The binder covers a broad surface of loops and helices on an SDR family NAD(P)-dependent oxidoreductase from Colwelliaceae, where aromatic and aliphatic patches lie among many lysines and arginines. Structures and binding outcomes alike are computed here, not measured.

Target sequence: MSVSIIGCGWLGQVLAQCLLASGSKVIASYQSPQSHEKLNELNIPNCQLILPIIGDVTSYRSLDDLTVFDRELFEQDVMIIAIPPQLKKGRVDYPLKIQQLVHLAELGETKHIILLNSTAIYNGLAGNVDETTPLDLNAEKVTSLLAAEQAIKAFTKRTHILRLAGLVGPNRHPGKFLQAARIFTNASAAVNLVHQDDVVSILLQLIEHTNTDNQQSIYNVVSNTDSDRQHYYQTAAQALNLPQPQFALEAEVTSGKKIIGTKLREQLAYQYQHDDLLAWLSDSSAVLAKE

Starting minibinder, 84 residues: MSNPDYEEQKKYFEEFMDIVLNGDAKELKEFEEDVFPQLPDPPEDMTAEDRRIRGKYILDFYLEDGLISKEEYDEYMAKLNALS

The predicted pose of the binder on its target:
Amino acid sequence: MSVSIIGCGWLGQVLAQCLLASGSKVIASYQSPQSHEKLNELNIPNCQLILPIIGDVTSYRSLDDLTVFDRELFEQDVMIIAIPPQLKKGRVDYPLKIQQLVHLAELGETKHIILLNSTAIYNGLAGNVDETTPLDLNAEKVTSLLAAEQAIKAFTKRTHILRLAGLVGPNRHPGKFLQAARIFTNASAAVNLVHQDDVVSILLQLIEHTNTDNQQSIYNVVSNTDSDRQHYYQTAAQALNLPQPQFALEAEVTSGKKIIGTKLREQLAYQYQHDDLLAWLSDSSAVLAKE
Amino acid sequence: MSNPDYEEQKKYFEEFMDIVLNGDAKELKEFEEDVFPQLPDPPEDMTAEDRRIRGKYILDFYLEDGLISKEEYDEYMAKLNALS
Repeated sequence: MSVSIIGCGWLGQVLAQCLLASGSKVIASYQSPQSHEKLNELNIPNCQLILPIIGDVTSYRSLDDLTVFDRELFEQDVMIIAIPPQLKKGRVDYPLKIQQLVHLAELGETKHIILLNSTAIYNGLAGNVDETTPLDLNAEKVTSLLAAEQAIKAFTKRTHILRLAGLVGPNRHPGKFLQAARIFTNASAAVNLVHQDDVVSILLQLIEHTNTDNQQSIYNVVSNTDSDRQHYYQTAAQALNLPQPQFALEAEVTSGKKIIGTKLREQLAYQYQHDDLLAWLSDSSAVLAKE
Repeated sequence: MSNPDYEEQKKYFEEFMDIVLNGDAKELKEFEEDVFPQLPDPPEDMTAEDRRIRGKYILDFYLEDGLISKEEYDEYMAKLNALS
């Protein structure tokens, strides 16, 4: 199995290391000298890719037309797209980047594209939200995230679009912020979070089963943590023996949106390693994680 | 070779850290939601200590992620520690 990882950051580095340890071929892209150095320190094979690619990539007829960057990134069995959307301040080039990657993947005969997208596509919604819920096209970031998904859907072979909830992991225990003893907001809002280990495991499962049909699927990736923000942060404080955080009175009590991940669980039969993040907050791996 | 996206990523990081050092809670929340939606909202009356805690968390992530060098990390840590 050969895999390219486009945008190999925190999540991509762990995925790459797991794939290499299992004997898979991996090539990761970097944009910055700092990312290059990090990937080399981790012994992850890598080459530079700067997005968006300058020029009319859609006019390319073969990978021979790609003269500046290594075509090897587009000749692997699976392409994982893990670039950050960076949609702050109305930036709109994210869908263009995805469109270019899809076109080059077609030319390189890539068999499977997996896009790591965001549950920010559900901005403006409230209540229970799943992959069938109509989107609020007037809310921030939604149209760009949707356009990126549409670019993926144009790929002629297998695709997965993973709408990731807020990522947590061992180096990001929220209790570390509670040492300042402050009044917090949004006490009643539901938490929509997923652990890095589960995202990596889901990706490994999808990669290992690339011989399934040419289905195009969209999945919410979120734990079944049943908590509001108040309870989540109070649990975090307790895990670190910190004073309980105080929350401002709410003028209007609302749980906001709750993202439903049932589709992935049923279709992949995936059992989350960290399905209750309240339990993870007290786990020794979370509390003792290296800084 | 000119790298427009790298220059924008660097500007994004520098803007983020400027907001950690000098910005208000609303500005910081907007950036934190983009990268760290799991974190509690910054307090409206941020103190130097609030900024140091959040700044270190953000710098640790960018260093681990490989987006900044050790030299850049140390430079911003010094700025955070100089807050009064």

Binder helices 1 and 2 meet target Lys88, Lys89, Lys97 and Lys141. The central binder loop that follows crosses target Phe177 and Tyr233, and helix 3 extends from there past target Arg172 to Trp10.

Replacing Val35 with Glu in binder helix 2 is predicted to make binding stronger. Valine has no steady target contact, and glutamate only grazes target Gln86, so direct contacts explain little. The benefit may be indirect, as binder Asp34 gains packing against target Lys141 and binder Pro37 against target Gly166. Glu35 is carried forward.

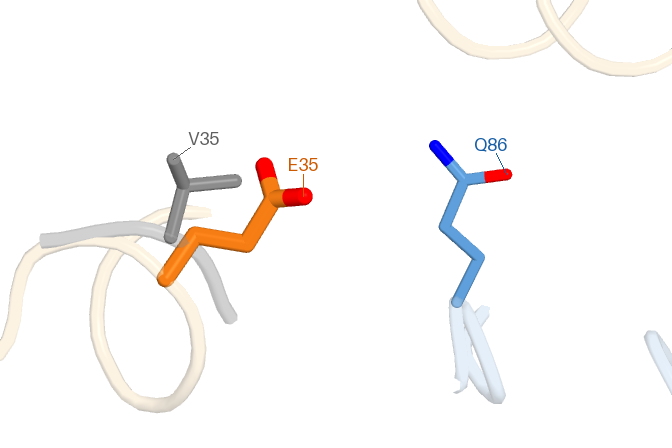
Val35 to Glu beside target Gln86, with the old side chain gray, the new one orange and target residues blue. These views use one predicted model apiece and draw its polar contacts as dashes; the text counts only contacts that most of the models share.

With Gln38 to Asp and Leu39 to Ile, in the loop after helix 2, predicted binding is tighter than for the best design so far. Both positions keep their packing and backbone hydrogen bonds, while Asp38 adds a salt bridge to target Arg172. That arginine also gains contacts with binder Glu35 and Phe36, while losing those with binder Phe61 and Glu64. Pairing an acid with its positive charge plausibly helps, although neither replacement is tested alone. Both are kept.

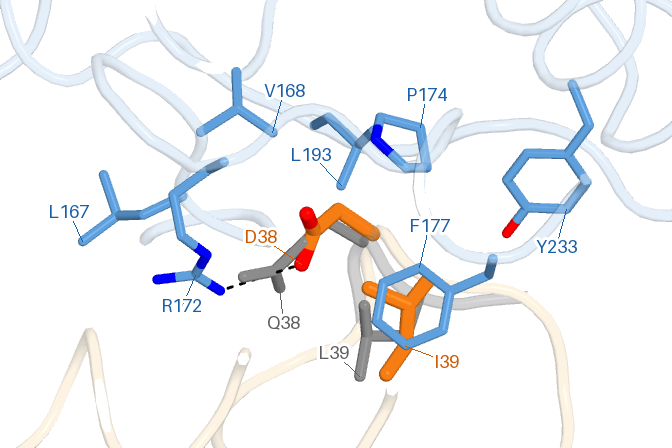
Gln38 to Asp and Leu39 to Ile among target Val168, Arg172, Phe177, Leu193 and Tyr233.

The candidate with Asp5 to Tyr in helix 1 and Glu64 to Trp in helix 3 is modelled as roughly equivalent to the best design so far. Position 5 trades salt bridges with target Arg91 and Lys97 for wider packing that includes target Leu49. Position 64 still lies against target Trp10 but loses its hydrogen bond to it. Gains and losses may cancel, and neither replacement is kept.

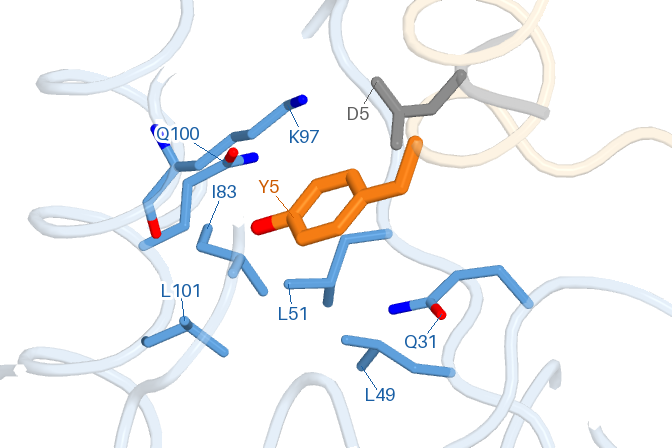
Asp5 to Tyr near target Gln31, Leu49, Leu51 and Lys97.

A candidate combining Phe31 to Met in helix 2 with Phe36 to Val in the adjoining loop is expected to bind less avidly. Methionine rests against target Lys88, which phenylalanine only brushes. The short valine, however, loses the ring's packing on target Arg172, and the backbone hydrogen bond from binder Glu35 to that arginine disappears. These losses probably outweigh the gain, and the pair is dropped.

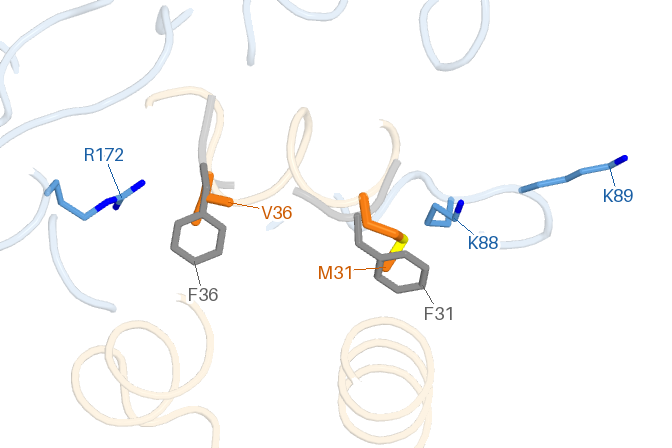
Phe31 to Met and Phe36 to Val with target Lys88, Lys89 and Arg172.

Glu64 to Asp in helix 3 and Leu67 to Phe in the next loop together strengthen predicted binding. The shorter acid gives up its contacts with target Trp10 but keeps a backbone hydrogen bond to target Gln13. Position 67 stays at the fringe near target Gln34, while binder Gly66 gains a hydrogen bond to target Ser35. The turn may sit better, though the contacts give no clear explanation. Both replacements are carried forward.

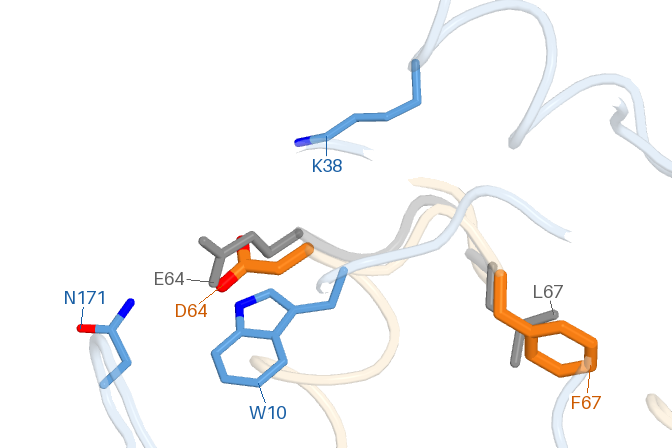
Glu64 to Asp and Leu67 to Phe with target Trp10, Lys38 and Asn171.

With Asn3 to Leu near the N terminus and Glu35 to Leu in helix 2, modelled binding is looser. Hydrogen bonds to target Gln31 and Arg172 vanish, and neither leucine finds much packing in return. Binder Asp38 also loses its salt bridge to that arginine. Uncompensated loss of polar contacts is a likely cause, and the candidate is set aside.

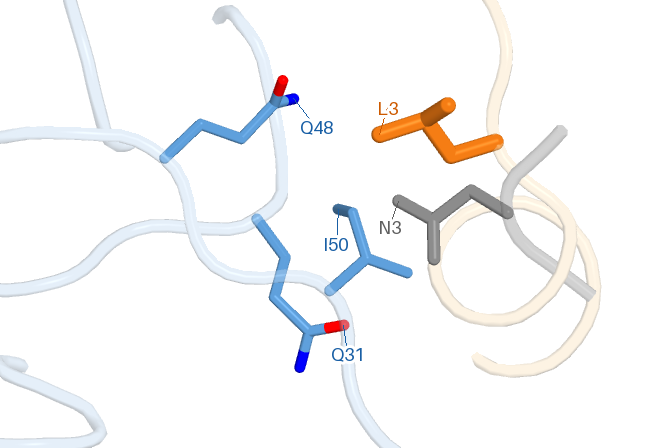
Asn3 to Leu near target Gln31, Gln48 and Ile50.

The candidate with Asp41 to Ile in the central loop and Asp65 to Lys in helix 3 is computed to be a severely compromised binder. In the best design so far, Asp41 bonds with target Thr185 and Arg229, while Asp65 fits against target Gly9 and hydrogen-bonds to the backbone of target Trp10. The candidate cannot be placed reliably, so its new contacts are unknown. Removing two acids and adding a lysine may suit this basic surface poorly. Both aspartates stay.

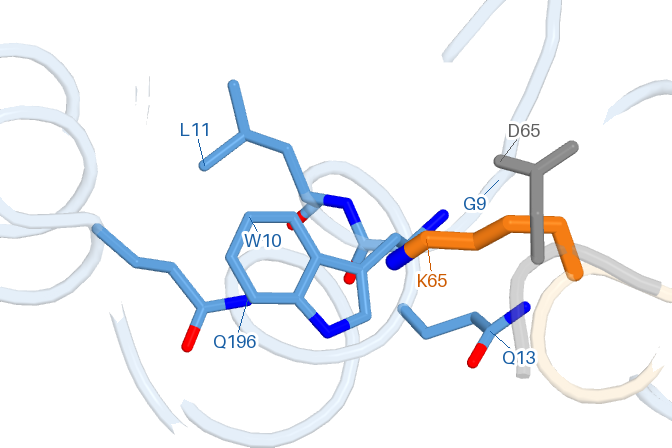
Asp65 to Lys, laid onto the earlier design's pose, near target Gly9, Trp10 and Gln13.

The Ile53 to Val candidate is predicted to bind about as well as the best design so far. The smaller helix 3 side chain still meets target Phe177 and also touches target Lys176, suggesting that the extra methyl group is dispensable. Ile53 remains.

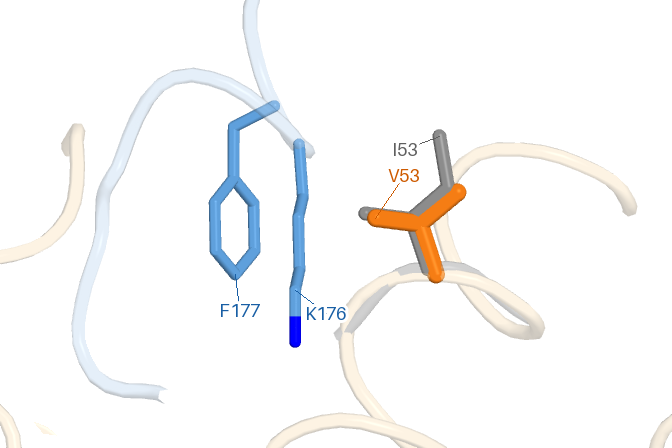
Ile53 to Val beside target Lys176 and Phe177.

Phe36 to Glu with Asp65 to His makes predicted binding much weaker. Glutamate, despite its complementary charge, does not take over the loop's aromatic contact with target Arg172. Histidine packs and hydrogen-bonds with target Trp10, but lacks aspartate's bond to that residue's backbone and its fit against target Gly9. Either loss could be responsible, and neither replacement is kept.

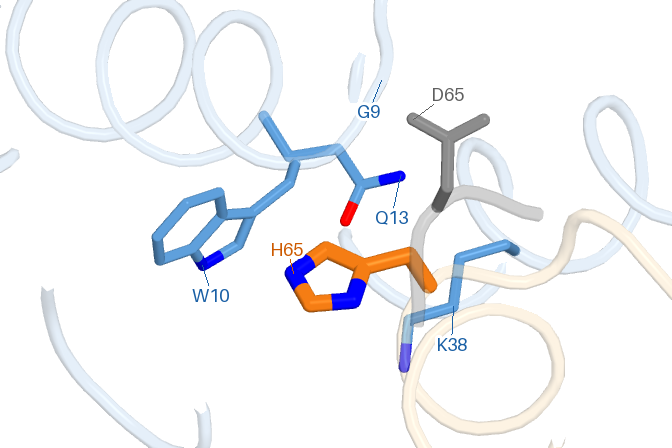
Asp65 to His with target Gly9, Trp10, Gln13 and Lys38.

With Glu8 to Gly in helix 1 and Glu35 to Asp in helix 2, computed binding is on par with the best design so far. Position 8 exchanges packing against target Arg91 for a backbone hydrogen bond to it. Position 35 holds target Arg172 through its backbone, a bond the shorter acid preserves. Both arginines stay engaged, which may explain the unchanged result. Neither replacement is adopted.

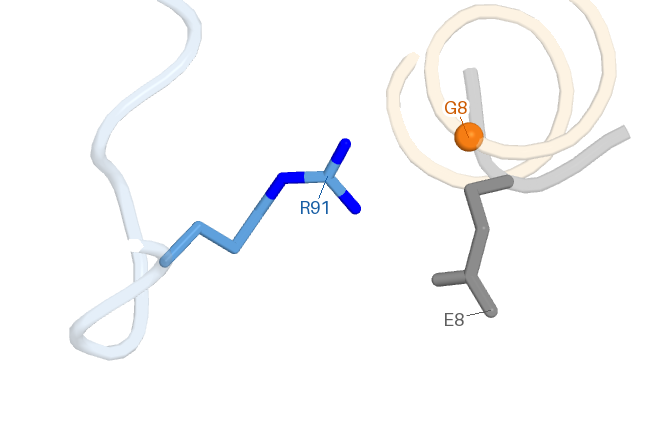
Glu8 to Gly beside target Arg91.

The Asp38 to Trp candidate is modelled as a compromised binder. Tryptophan preserves the loop's packing on target Val168 and Leu193 and touches target Arg172, but cannot form the salt bridge. Binder Glu35 and Phe36 also lose hold of this arginine, suggesting that the small acid organizes several contacts around it. Asp38 is retained.

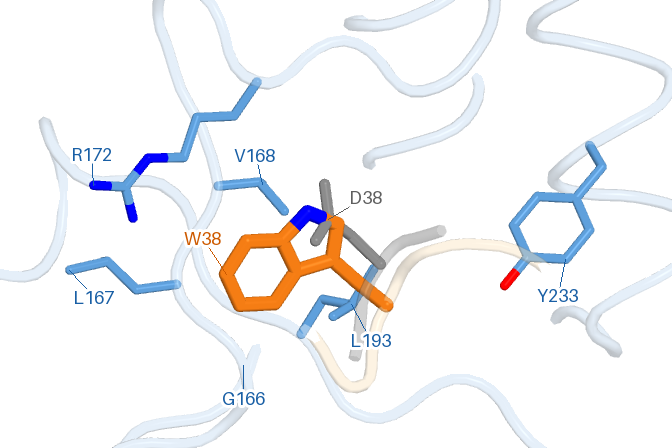
Asp38 to Trp among target Val168, Arg172, Leu193 and Tyr233.

The candidate with Ile39 to Gly and Asp65 to Phe is expected to bind far less avidly than the best design so far. Glycine keeps the loop's backbone hydrogen bonds but has no side chain to cover target Phe177. Phenylalanine lies against target Trp10 and Asn171, yet its ring cannot reproduce aspartate's hydrogen bond to the target backbone. Both losses may contribute, and the pair is discarded.

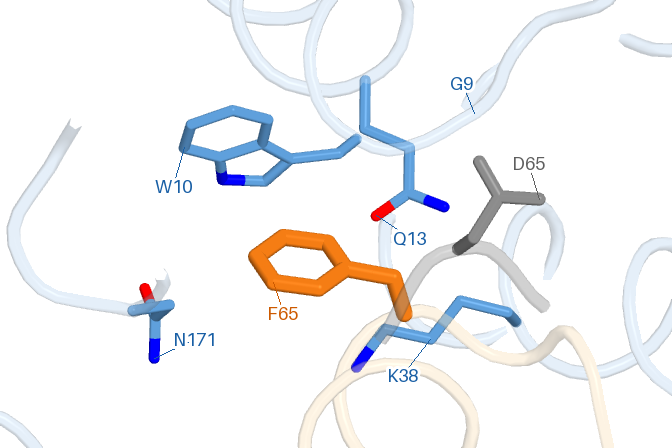
Asp65 to Phe with target Gly9, Trp10, Gln13 and Asn171.

Tyr6 to Ala in helix 1 leaves predicted binding essentially unchanged. Alanine still touches target Ser32 but loses the hydrogen bond to target Gln34. Elsewhere, binder Asp64 gains a salt bridge with target Lys38, so the ring either contributes little or has its loss offset. Tyr6 stays.

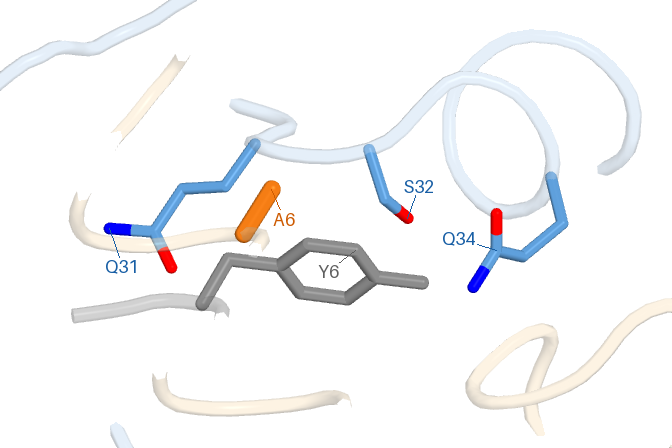
Tyr6 to Ala near target Gln31, Ser32 and Gln34.

With Pro40 to Ile in the central loop, the complex is predicted to be looser. Isoleucine retains proline's contacts with target Phe177, Phe184 and Tyr233, reaches target Phe247 and adds a backbone hydrogen bond to the tyrosine. However, binder Glu35, Phe36 and Asp38 all lose their interactions with target Arg172. Proline's rigid ring probably holds the loop in a shape that matters more than the added packing, and Pro40 is retained.

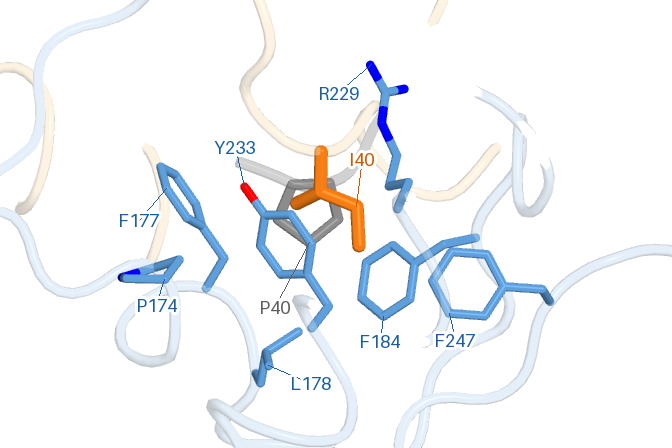
Pro40 to Ile among target Phe177, Phe184, Tyr233 and Phe247.

The Leu63 to Val candidate is computed to be about equivalent to the best design so far. Either side chain at this helix 3 position only skims target Lys38, so there appears to be little to gain or lose. Leu63 remains.

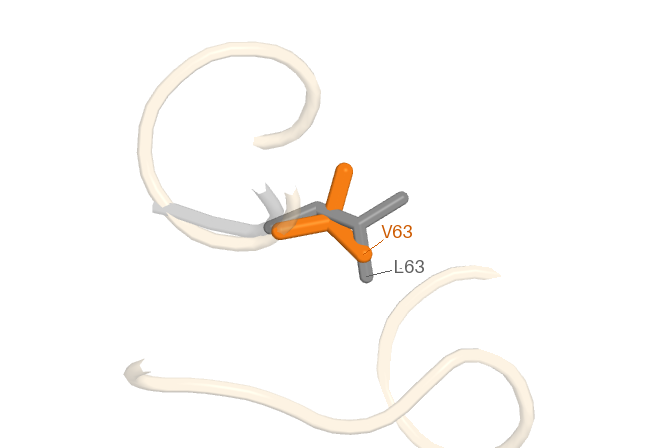
Leu63 to Val, with no target residue close enough to be drawn.

The best design overall carries Val35 to Glu, Gln38 to Asp, Leu39 to Ile, Glu64 to Asp and Leu67 to Phe. It is predicted to bind far better than the starting design, and its interface is modelled with confidence.

Final sequence: MSNPDYEEQKKYFEEFMDIVLNGDAKELKEFEEDEFPDIPDPPEDMTAEDRRIRGKYILDFYLDDGFISKEEYDEYMAKLNALS

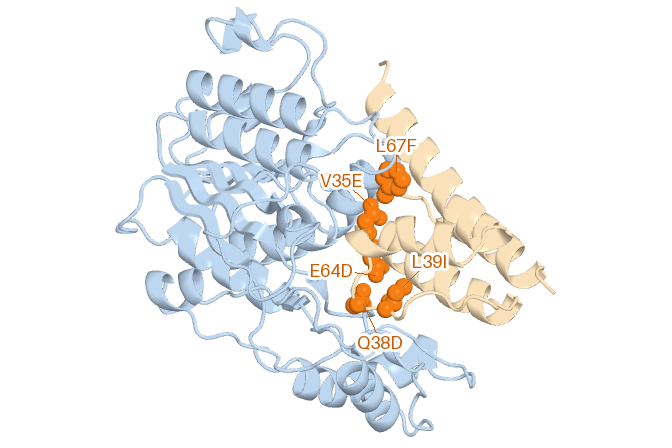
The whole final complex, with the target pale blue, the binder pale orange and the side chains that differ from the start as orange spheres.

The predictions favor a binder whose central loop surrounds target Arg172 and covers the aromatic patch of target Phe177, Phe184 and Tyr233. On the binder, this means an acid of either length at position 35, an aromatic ring at 36, aspartate at 38, a branched hydrophobic side chain at 39 and proline at 40. They also favor keeping binder Asp41 beside target Arg229 and binder Asp65 against target Gly9 and Trp10. Every large predicted loss includes a bulkier, non-acidic residue at position 65, although always alongside a second replacement. Binder positions 6, 53 and 63 tolerate smaller side chains, as does 8 in the one pairing tried. The predictions weigh against stripping the central loop of its hydrophobic side chains, and against trading its acids or Pro40 for more hydrophobic bulk, even where local packing increases.